User: The target is DNA polymerase III polC-type from Lactococcus.

Target sequence: MTIDISFGPIDRKTITREKGNSLAKFTPDYSVVDIETTGLDTGYNDIIEIAALKVRNHEIVDEFSCLVKPADFECLDPFVTTLTKITTEMIETDGIPTKSAIQDFIYFVGTDTIVGHNVNFDLNFLYDDALNFLDFKFNNDFIDTLRISRRALPDLKHHRLKDLNQYFELDFGRLHRAMADCHVTKSVFDCCKNILGDDWSYTSPLNKSRINIDDLKSTVSEFDTDHIFYDSYIVMTGKLESFTRKEAFQIIVNLGGHPQNGITKDTNFLIVGDTDYSKNVKNGLTGKQKKAAEKQLAGQDIQILSESTFIEQL

Starting minibinder: METKEERIARLEREEQRLFAELMAKYAKDLSPDNDDDDEDAQQAEVDDAFRVFQRAFYALQRAKR

Predicted starting complex, target first:
């Protein structure tokens, strides 16, 4: 018998899920969700705790929490117990079967918009278990407080739930593990609402796919040869607010420009995503921005543009 | 040819080595984070070390049965 020990990143196939829409806005009615798992991979790891808060008219009106006992459960490794504070004994004593837990969870949240921190992690586990045990497509729309908090607090260095808990000085004591995190997430959502305004929203393109620049082709037959990006070599860095990277590269190609993965002696423009531009003005230059600055000092004609300035030139 | 006892001892050493590596990565101070890609890369290192340790831990538990 050969023991299969995997070194380095696990090479996962892309899993296509029919999840709901990712929303970046505030809403008065939703459910906050948090889970704990035995690991990071939906194919190999299991949910061991589910918590949720039901919110109506901005106020918590109900809560749901359960420990989950997966099929064939034997033990938890010590790192999982360190992270989650859930022990093997707790699951054996109080855990309910996965099918029952997922049924109860789906009933509790109904059709609510789901709010969570780094929420795709939770949704992928819940989606897969709902499909596997109930033949049910869990496709509620969702809001990610990680994404919201990065926009509300652009100067904060880290937006992990613990960093936001500290920043907003939240005090929920030590409730249950996932339930405490639900309460922190709810408060973070409310605090971000106060910062951004109730009517704030942002529409993001669908999830980005990895891009091979060489596969991009112009969708137009003629170019404006007077456009400043025509026949220009353009590098982009940082996270863009207005476009996926693929969309931005396609726009450049349609203008007759030449997108690049890294700065060369021929590079004409470096576009910096607006979320990163403000940080770099305060904290110095990224590696690509530093390389561009070095090329300017050497006499190469490279211009550094914010995303907003790039958009103005379109 | 490895005996059961020799296999358990080997798996114990590997599991212990991998746990020490995981704890070192988990405890490591975060580098200054001015870029979402840097934070994701650091998390990916911890996540990868966790997967490797976890496989070794459960392989050892099965060998002890």
């Amino acid at each position: 018998m050969t023991i299969d020990i995997s070194f380095g990143p696990i090479d996962r196939k892309t899993i296509t899920r029919e999840k709901g829409n990712s929303l970046a806005k505030f809403t008065p009615d939703y459910s906050v969700v948090d889970i704990e798992t035995t690991g990071l991979d939906t194919g190999y790891n299991d949910i061991i705790e589910i918590a949720a808060l039901k919110v109506r008219n901005h106020e918590i009106v109900d809560e749901f929490s359960c420990l989950v006992k997966p099929a064939d459960f034997e033990c938890l490794d010590p790192f999982v117990t360190t992270l989650t504070k859930i022990t093997t004994e707790m699951i054996e004593t109080d855990g309910i079967p996965t099918k029952s837990a997922i049924q109860d969870f789906i009933y509790f949240v109904g059709t609510d918009t789901i709010v969570g921190h780094n929420v795709n992690f939770d949704l992928n586990f819940l989606y897969d278990d709902a499909l596997n045990f109930l033949d049910f497509k869990f496709n509620n729309d969702f809001i990610d407080t990680l994404r919201i908090s990065r926009r509300a607090l652009p100067d904060l260095k880290h937006h992990r739930l613990k960093d936001l808990n500290q920043y907003f000085e939240l005090d929920f004591g030590r409730l249950h593990r996932a339930m405490a995190d639900c309460h922190v997430t709810k408060s973070v959502f409310d605090c971000c609402k106060n910062i951004l305004g109730d009517d704030w929203s942002y529409t993001s393109p669908l999830n980005k796919s990895r891009i091979n620049i060489d596969d991009l082709k112009s969708t137009v037959s003629e170019f404006d040869t007077d456009h400043i990006f025509y026949d220009s070599y353009i590098v982009m860095t940082g996270k863009l607010e207005s476009f996926t990277r693929k969309e931005a590269f396609q726009i450049i190609v349609n203008l007759g420009g030449h997108p690049q993965n890294g700065i060369t002696k021929d590079t004409n423009f470096l576009i910096v995503g607006d979320t990163d531009y403000s940080k770099n003005v305060k904290n110095g230059l990224t590696g690509k921005q530093k390389k561009a600055a070095e090329k300017q000092l050497a006499g190469q004609d490279i211009q550094i543009l914010s995303e907003s300035t790039f958009i103005e030139q379109l | 040819m490895e005996t059961k006892e020799e296999r358990i001892a080997r798996l114990e050493r590997e599991e212990q080595r991998l746990f020490a590596e995981l704890m070192a990565k988990y405890a490591k101070d975060l580098s200054p984070d001015n870029d979402d890609d840097d934070e994701d890369a650091q998390q990916a290192e911890v996540d990868d070390a966790f997967r490797v340790f976890q496989r070794a831990f459960y392989a050892l538990q099965r060998a002890k049965r």

All structures and binding outcomes here are computed predictions, not measurements.

Determine whether the binder with V to A at position 52 and Q to K at position 54 retains, exceeds, or falls short of the starting design's binding.

Model: It falls far short in predicted binding. Binder Q54 hydrogen-bonds to target N45, D77 and the T38 backbone, while binder V52 only grazes target G8. The variant has no reliable modelled placement. Lysine may be a poor substitute because it cannot both donate and accept hydrogen bonds as glutamine does. The starting design remains the current lead.

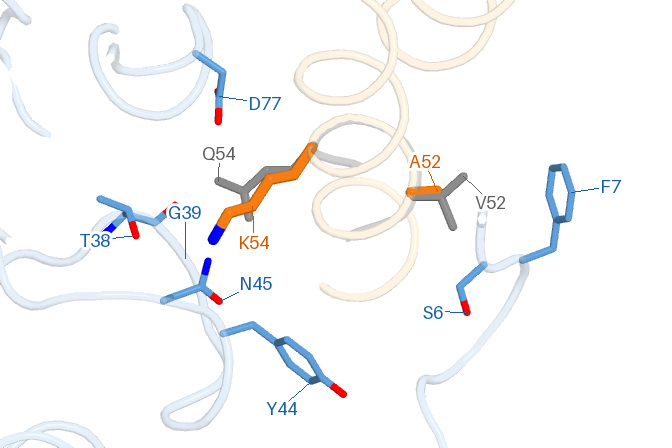
Q to K at position 54 and V to A at position 52 are overlaid on the earlier pose near target T38, N45 and D77, with old side chains gray, new ones orange and target residues blue. The close-ups each come from a single predicted structure, whose polar contacts are dashed; the description keeps to bonds found in a majority of the models.

User: Are L to G at position 22 and R to K at position 55 bad news for binding?

Model: Yes, predicted binding suffers. Binder L22 rests against target F79, and binder R55 skims target D4 and S6. The variant's placement is uncertain, but glycine plausibly removes hydrophobic contact and loosens the first helix. Neither mutation is kept.

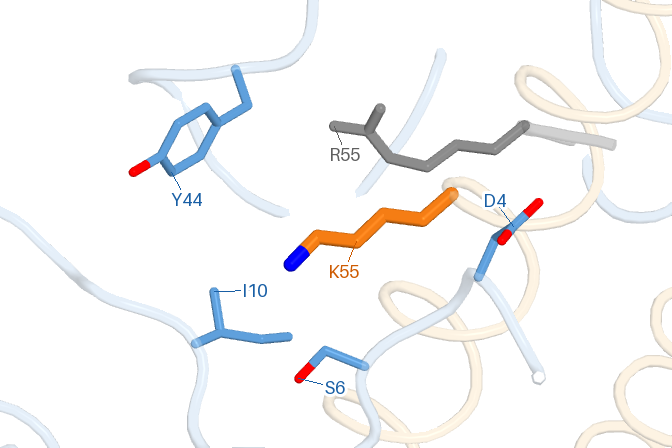
R to K at position 55 is shown near target D4 and S6.

User: Do Y to K at position 26 and A to I at position 59 improve recognition of the target?

Model: No, predicted recognition worsens sharply, so both are dropped. Binder Y26 lies against target F79 and L83, whereas binder A59 hardly reaches target I3. No dependable complex emerges, perhaps because charged lysine suits that hydrophobic patch less than an aromatic ring.

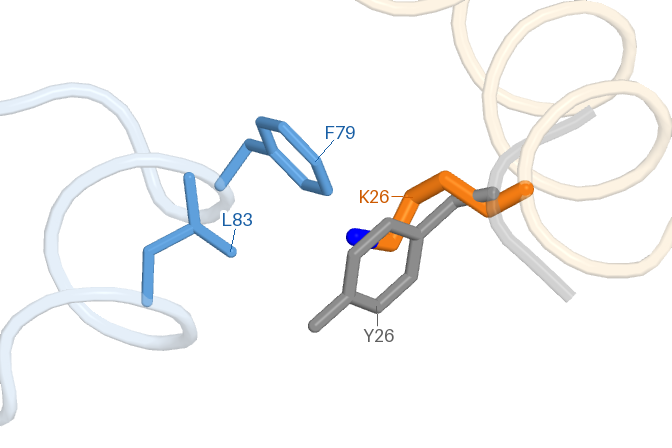
Y to K at position 26 is overlaid on the earlier pose beside target F79 and L83.

User: What consequence do R to H at position 17 and F to L at position 57 have for binding?

Model: Predicted binding becomes much weaker, and the current lead stands. Binder R17 has no consistent partner, but binder F57 covers target C75, L76, D77 and P78. The variant cannot be placed reliably, and leucine may be too small to span that stretch.

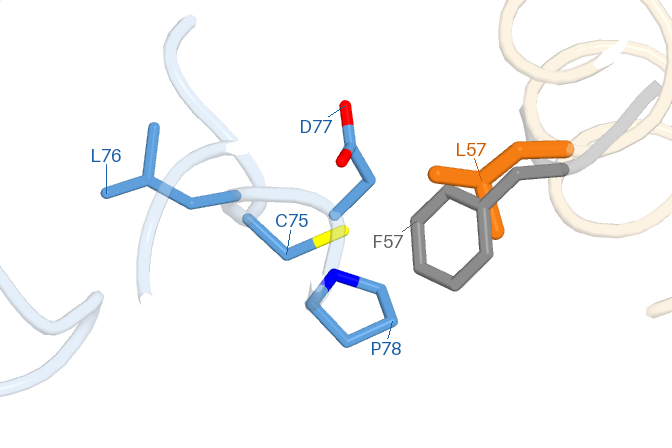
F to L at position 57 is overlaid on the earlier pose against target C75 through P78.

User: With L to E at position 30 and F to Y at position 50, does binding match, exceed, or fall short of the current lead's?

Model: It far exceeds it in the predictions, and this variant becomes the current lead. Binder L30 has no steady contact, whereas E30 forms salt bridges with target R160 and K162. Binder Y50 still meets target G39, L40 and F79, trades V80 for D77, and adds hydrogen bonds to D77 and the T38 backbone. The pose shifts, and either mutation could supply the gain.

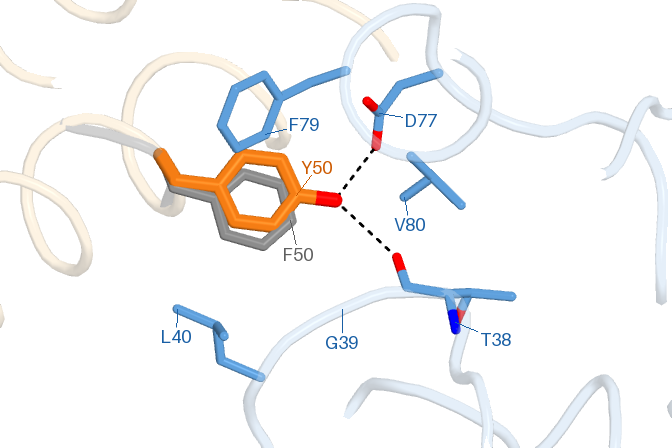
F to Y at position 50 is shown near target T38, L40, D77 and F79, with the old binder overlaid on the new pose.

User: Do D to A at position 35 and R to A at position 55 spell trouble for binding?

Model: No, the prediction is neutral, and neither is kept. The binder shifts, with its loop position 35 brushing target K157 before and after, and its position 55 losing a faint contact with target I10. Both side chains appear peripheral.

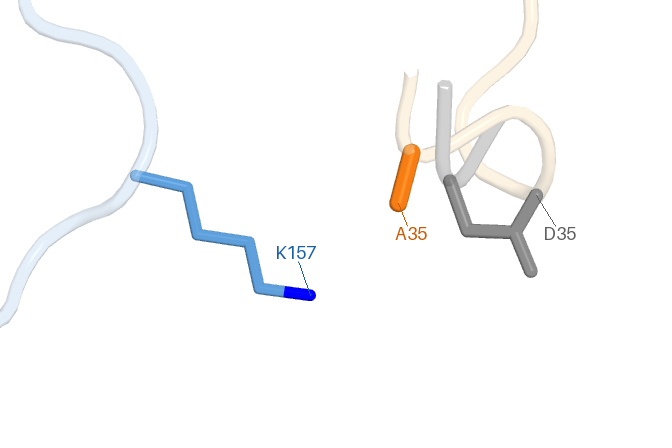
D to A at position 35 is shown beside target K157.

User: Do E to W at position 30 and F to H at position 53 confer better recognition?

Model: No, modelled recognition worsens, so the current lead stays. Binder W30 leans on target R160 and K162 but cannot form salt bridges. Binder H53 gains a hydrogen bond to target D77 but loses phenylalanine's contact with target P78. As the pose moves, binder Y50 reaches target L83 but gives up both hydrogen bonds and its packing against target D77. These losses may outweigh the gains.

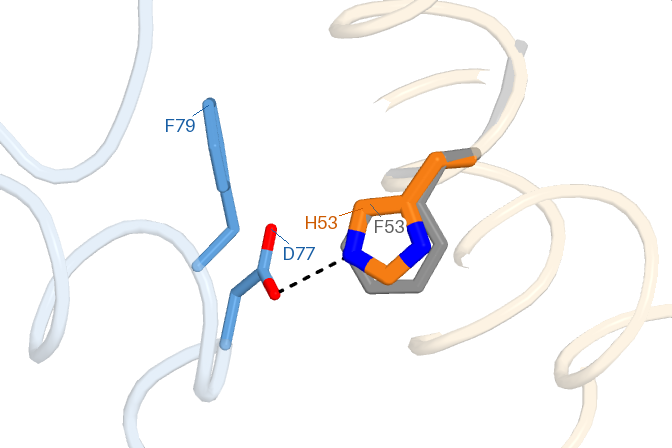
F to H at position 53 is shown near target D77 and F79, with the old binder overlaid on the new pose.

User: What effect do F to L at position 19 and Q to M at position 61 have on binding?

Model: Essentially none is predicted, and neither carries forward. Despite a shifted pose, binder position 19 still grazes target P78 and F79, and binder position 61 still sits against target C75. The replacements seem to do the same modest jobs.

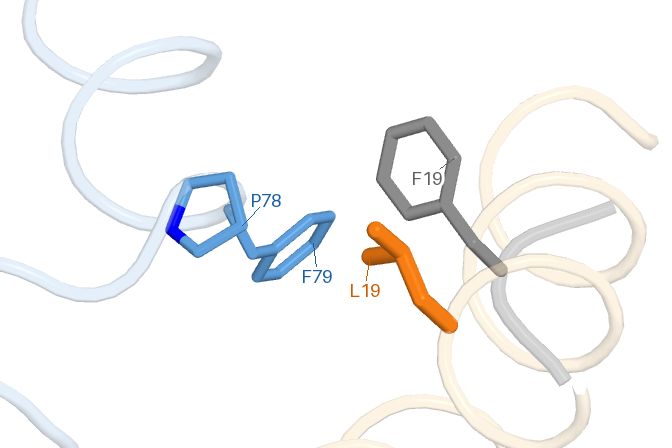
F to L at position 19 is shown beside target P78 and F79.

User: Determine whether Y to T at position 50 with F to R at position 53 retains, exceeds, or falls short of the current lead's binding.

Model: It falls far short in the predictions and is set aside. Binder Y50 contacts target T38 through L40, D77 and F79, while binder F53 covers target D77 and P78. No trustworthy pose remains, suggesting that removing both rings strips too much from the central interface.

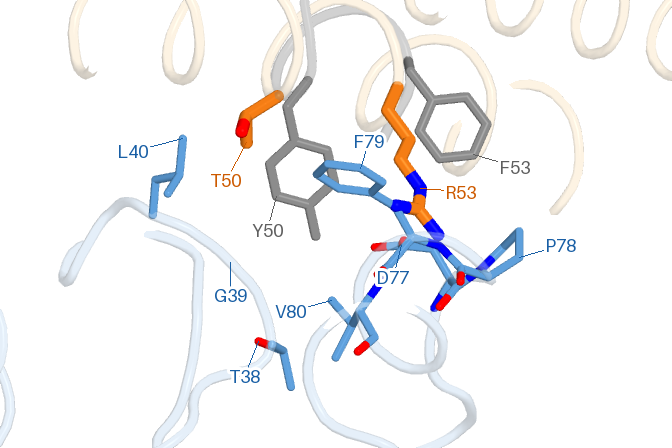
Y to T at position 50 and F to R at position 53 are overlaid on the earlier pose near target L40 and D77 through V80.

User: Are E to D at position 39 and Q to D at position 61 bad news?

Model: Yes, predicted binding suffers badly, and both are discarded. Binder E39 forms a salt bridge with target R150 and rests on target H158, while binder Q61 meets target C75. Aspartate may be too short at either site, though no reliable pose is available to show this.

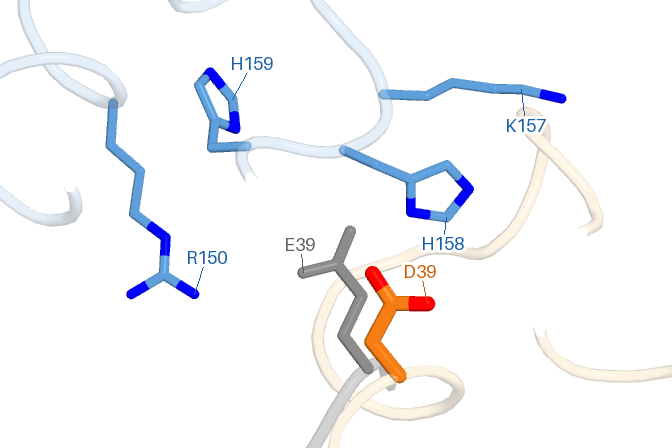
E to D at position 39 is overlaid on the earlier pose near target R150 and H158.

User: Does recognition improve with N to Q at position 34 and Y to R at position 50?

Model: No, predicted recognition is about the same, so the current lead holds. Binder position 34 loses its backbone hydrogen bond to target K157. Binder R50 lacks tyrosine's hydrogen bonds but still lies against target L40 and F79, and a shift brings binder F53 onto target F79. Packing may therefore matter more here than hydrogen bonding.

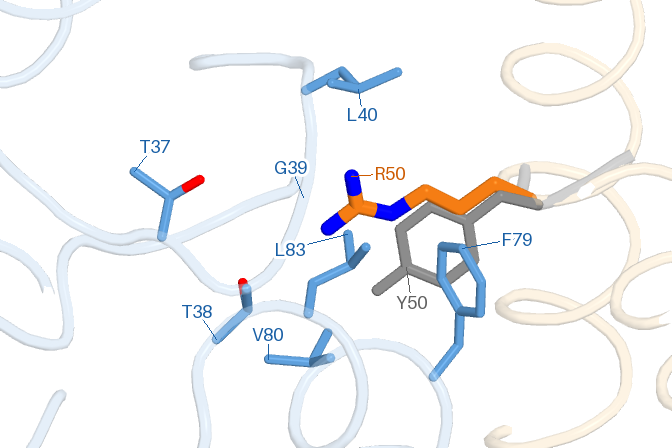
Y to R at position 50 is shown near target L40 and F79, with the old binder overlaid on the new pose.

User: What happens to binding with D to I at position 47 and Y to T at position 58?

Model: It is predicted to weaken, and neither mutation stays. Binder position 47 keeps target L40 and adds target L297 and A298. Binder position 58 loses its light touch on target C75, and in the shifted pose binder Y50 no longer packs against target D77. These mixed changes do not clearly explain the decline.

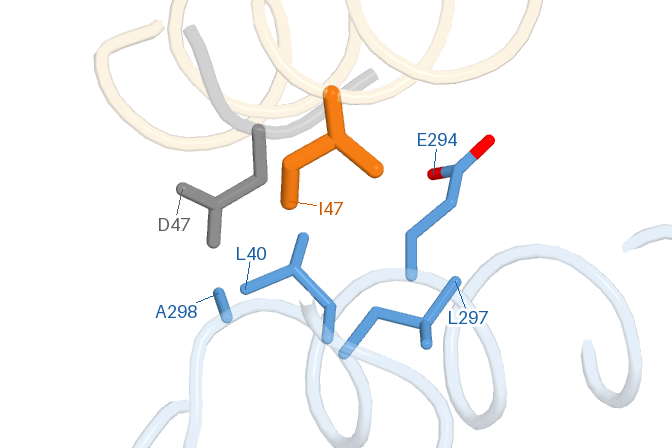
D to I at position 47 is shown near target L40, L297 and A298.

User: Does E to A at position 30 with F to Y at position 57 match, exceed, or fall short of the current lead?

Model: It falls short in predicted binding and is dropped. Binder A30 loses the salt bridges to target R160 and K162. Binder Y57 preserves the packing along target C75 through P78 and adds a hydrogen bond to the target's L76 backbone, while binder F53 shifts onto target F79. The lost charge pairing is a plausible cause, though this round does not isolate it.

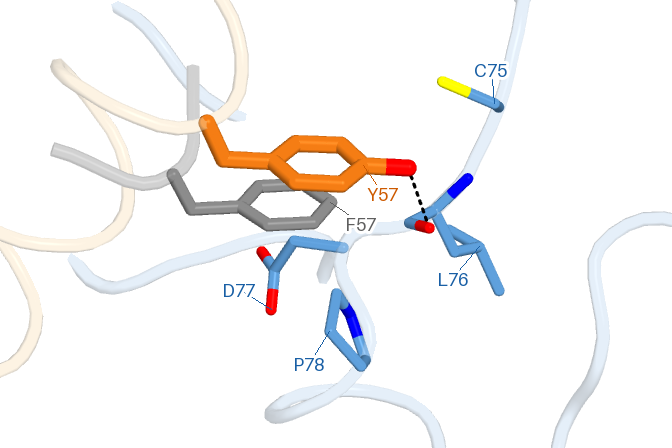
F to Y at position 57 is shown against target C75 through P78.

User: Are D to S at position 36 and Y to W at position 58 bad for binding?

Model: No, good news: predicted binding rises, making this the current lead. Binder Y58 only brushes target C75, whereas W58 settles against target E74 and C75, probably helped by its larger ring system. Binder loop position 36 goes from no steady contact to grazing target H158, and the pose shifts so binder E30 also packs against target K162. Both mutations may contribute.

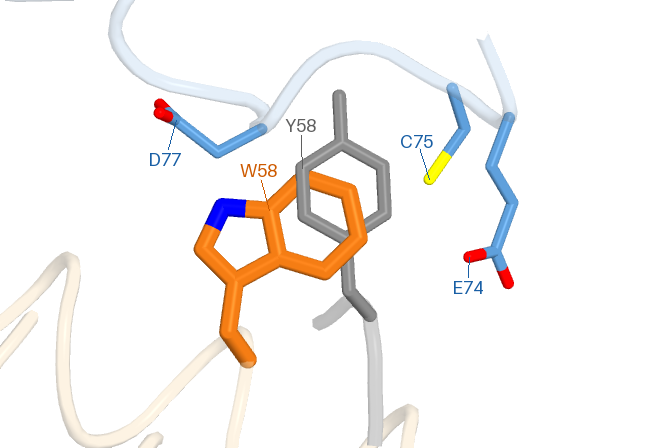
Y to W at position 58 is shown beside target E74, C75 and D77.

User: Do D to S at position 29 and Y to F at position 50 confer improved recognition?

Model: Yes, predicted recognition improves, and both are kept. Binder position 29 trades its salt bridge with target R160 for a faint contact. Binder F50 loses tyrosine's hydrogen bonds and nestles against target G39, L40, F79 and now V80 instead of D77. The pose shifts, and binder Q54 loses its hydrogen bond to target N45. A better hydrophobic fit is possible, but the contacts alone do not explain the gain.

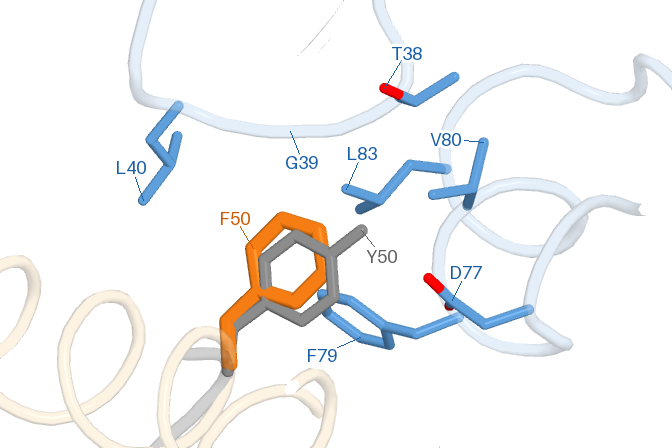
Y to F at position 50 is shown near target G39, L40, F79 and V80, with the old binder overlaid on the new pose.

User: Which design ranks best overall?

Model: The current lead, which is predicted to bind far better than the start and differs from it by carrying S29, E30, S36 and W58.

Its sequence: METKEERIARLEREEQRLFAELMAKYAKSESPDNDSDDEDAQQAEVDDAFRVFQRAFWALQRAKR

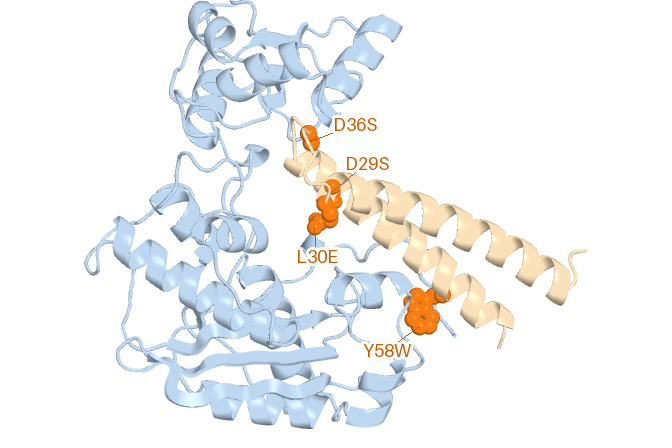
The whole final complex is shown with the target pale blue, the binder pale orange and side chains that differ from the start as orange spheres.

User: What does this target want from a binder?

Model: The predictions favor a hydrophobic center around target F79, supplied by binder F19, L22, M23 and Y26 on the first helix and F50 and F53 on the second. Binder F57 and W58 extend the aromatic cover toward target C75 and E74. Binder position 50 appears to need enough reach to meet target L40 and F79, which phenylalanine, tyrosine and arginine all provide.

Around that center, they favor complementary polar groups: binder E30 with target K162, binder Q54 with target D77 and the T38 backbone, and binder E39 near target H158. Binder R51 and R65 pair with target D41 and E74, though neither is varied.

They disfavor variants with glycine at binder position 22, lysine at 26 or 54, histidine or arginine at 53, smaller side chains at 57 or 58, aspartate at 39 or 61, or no negative charge at 30. Because every round pairs two mutations, each single-position preference remains an inference.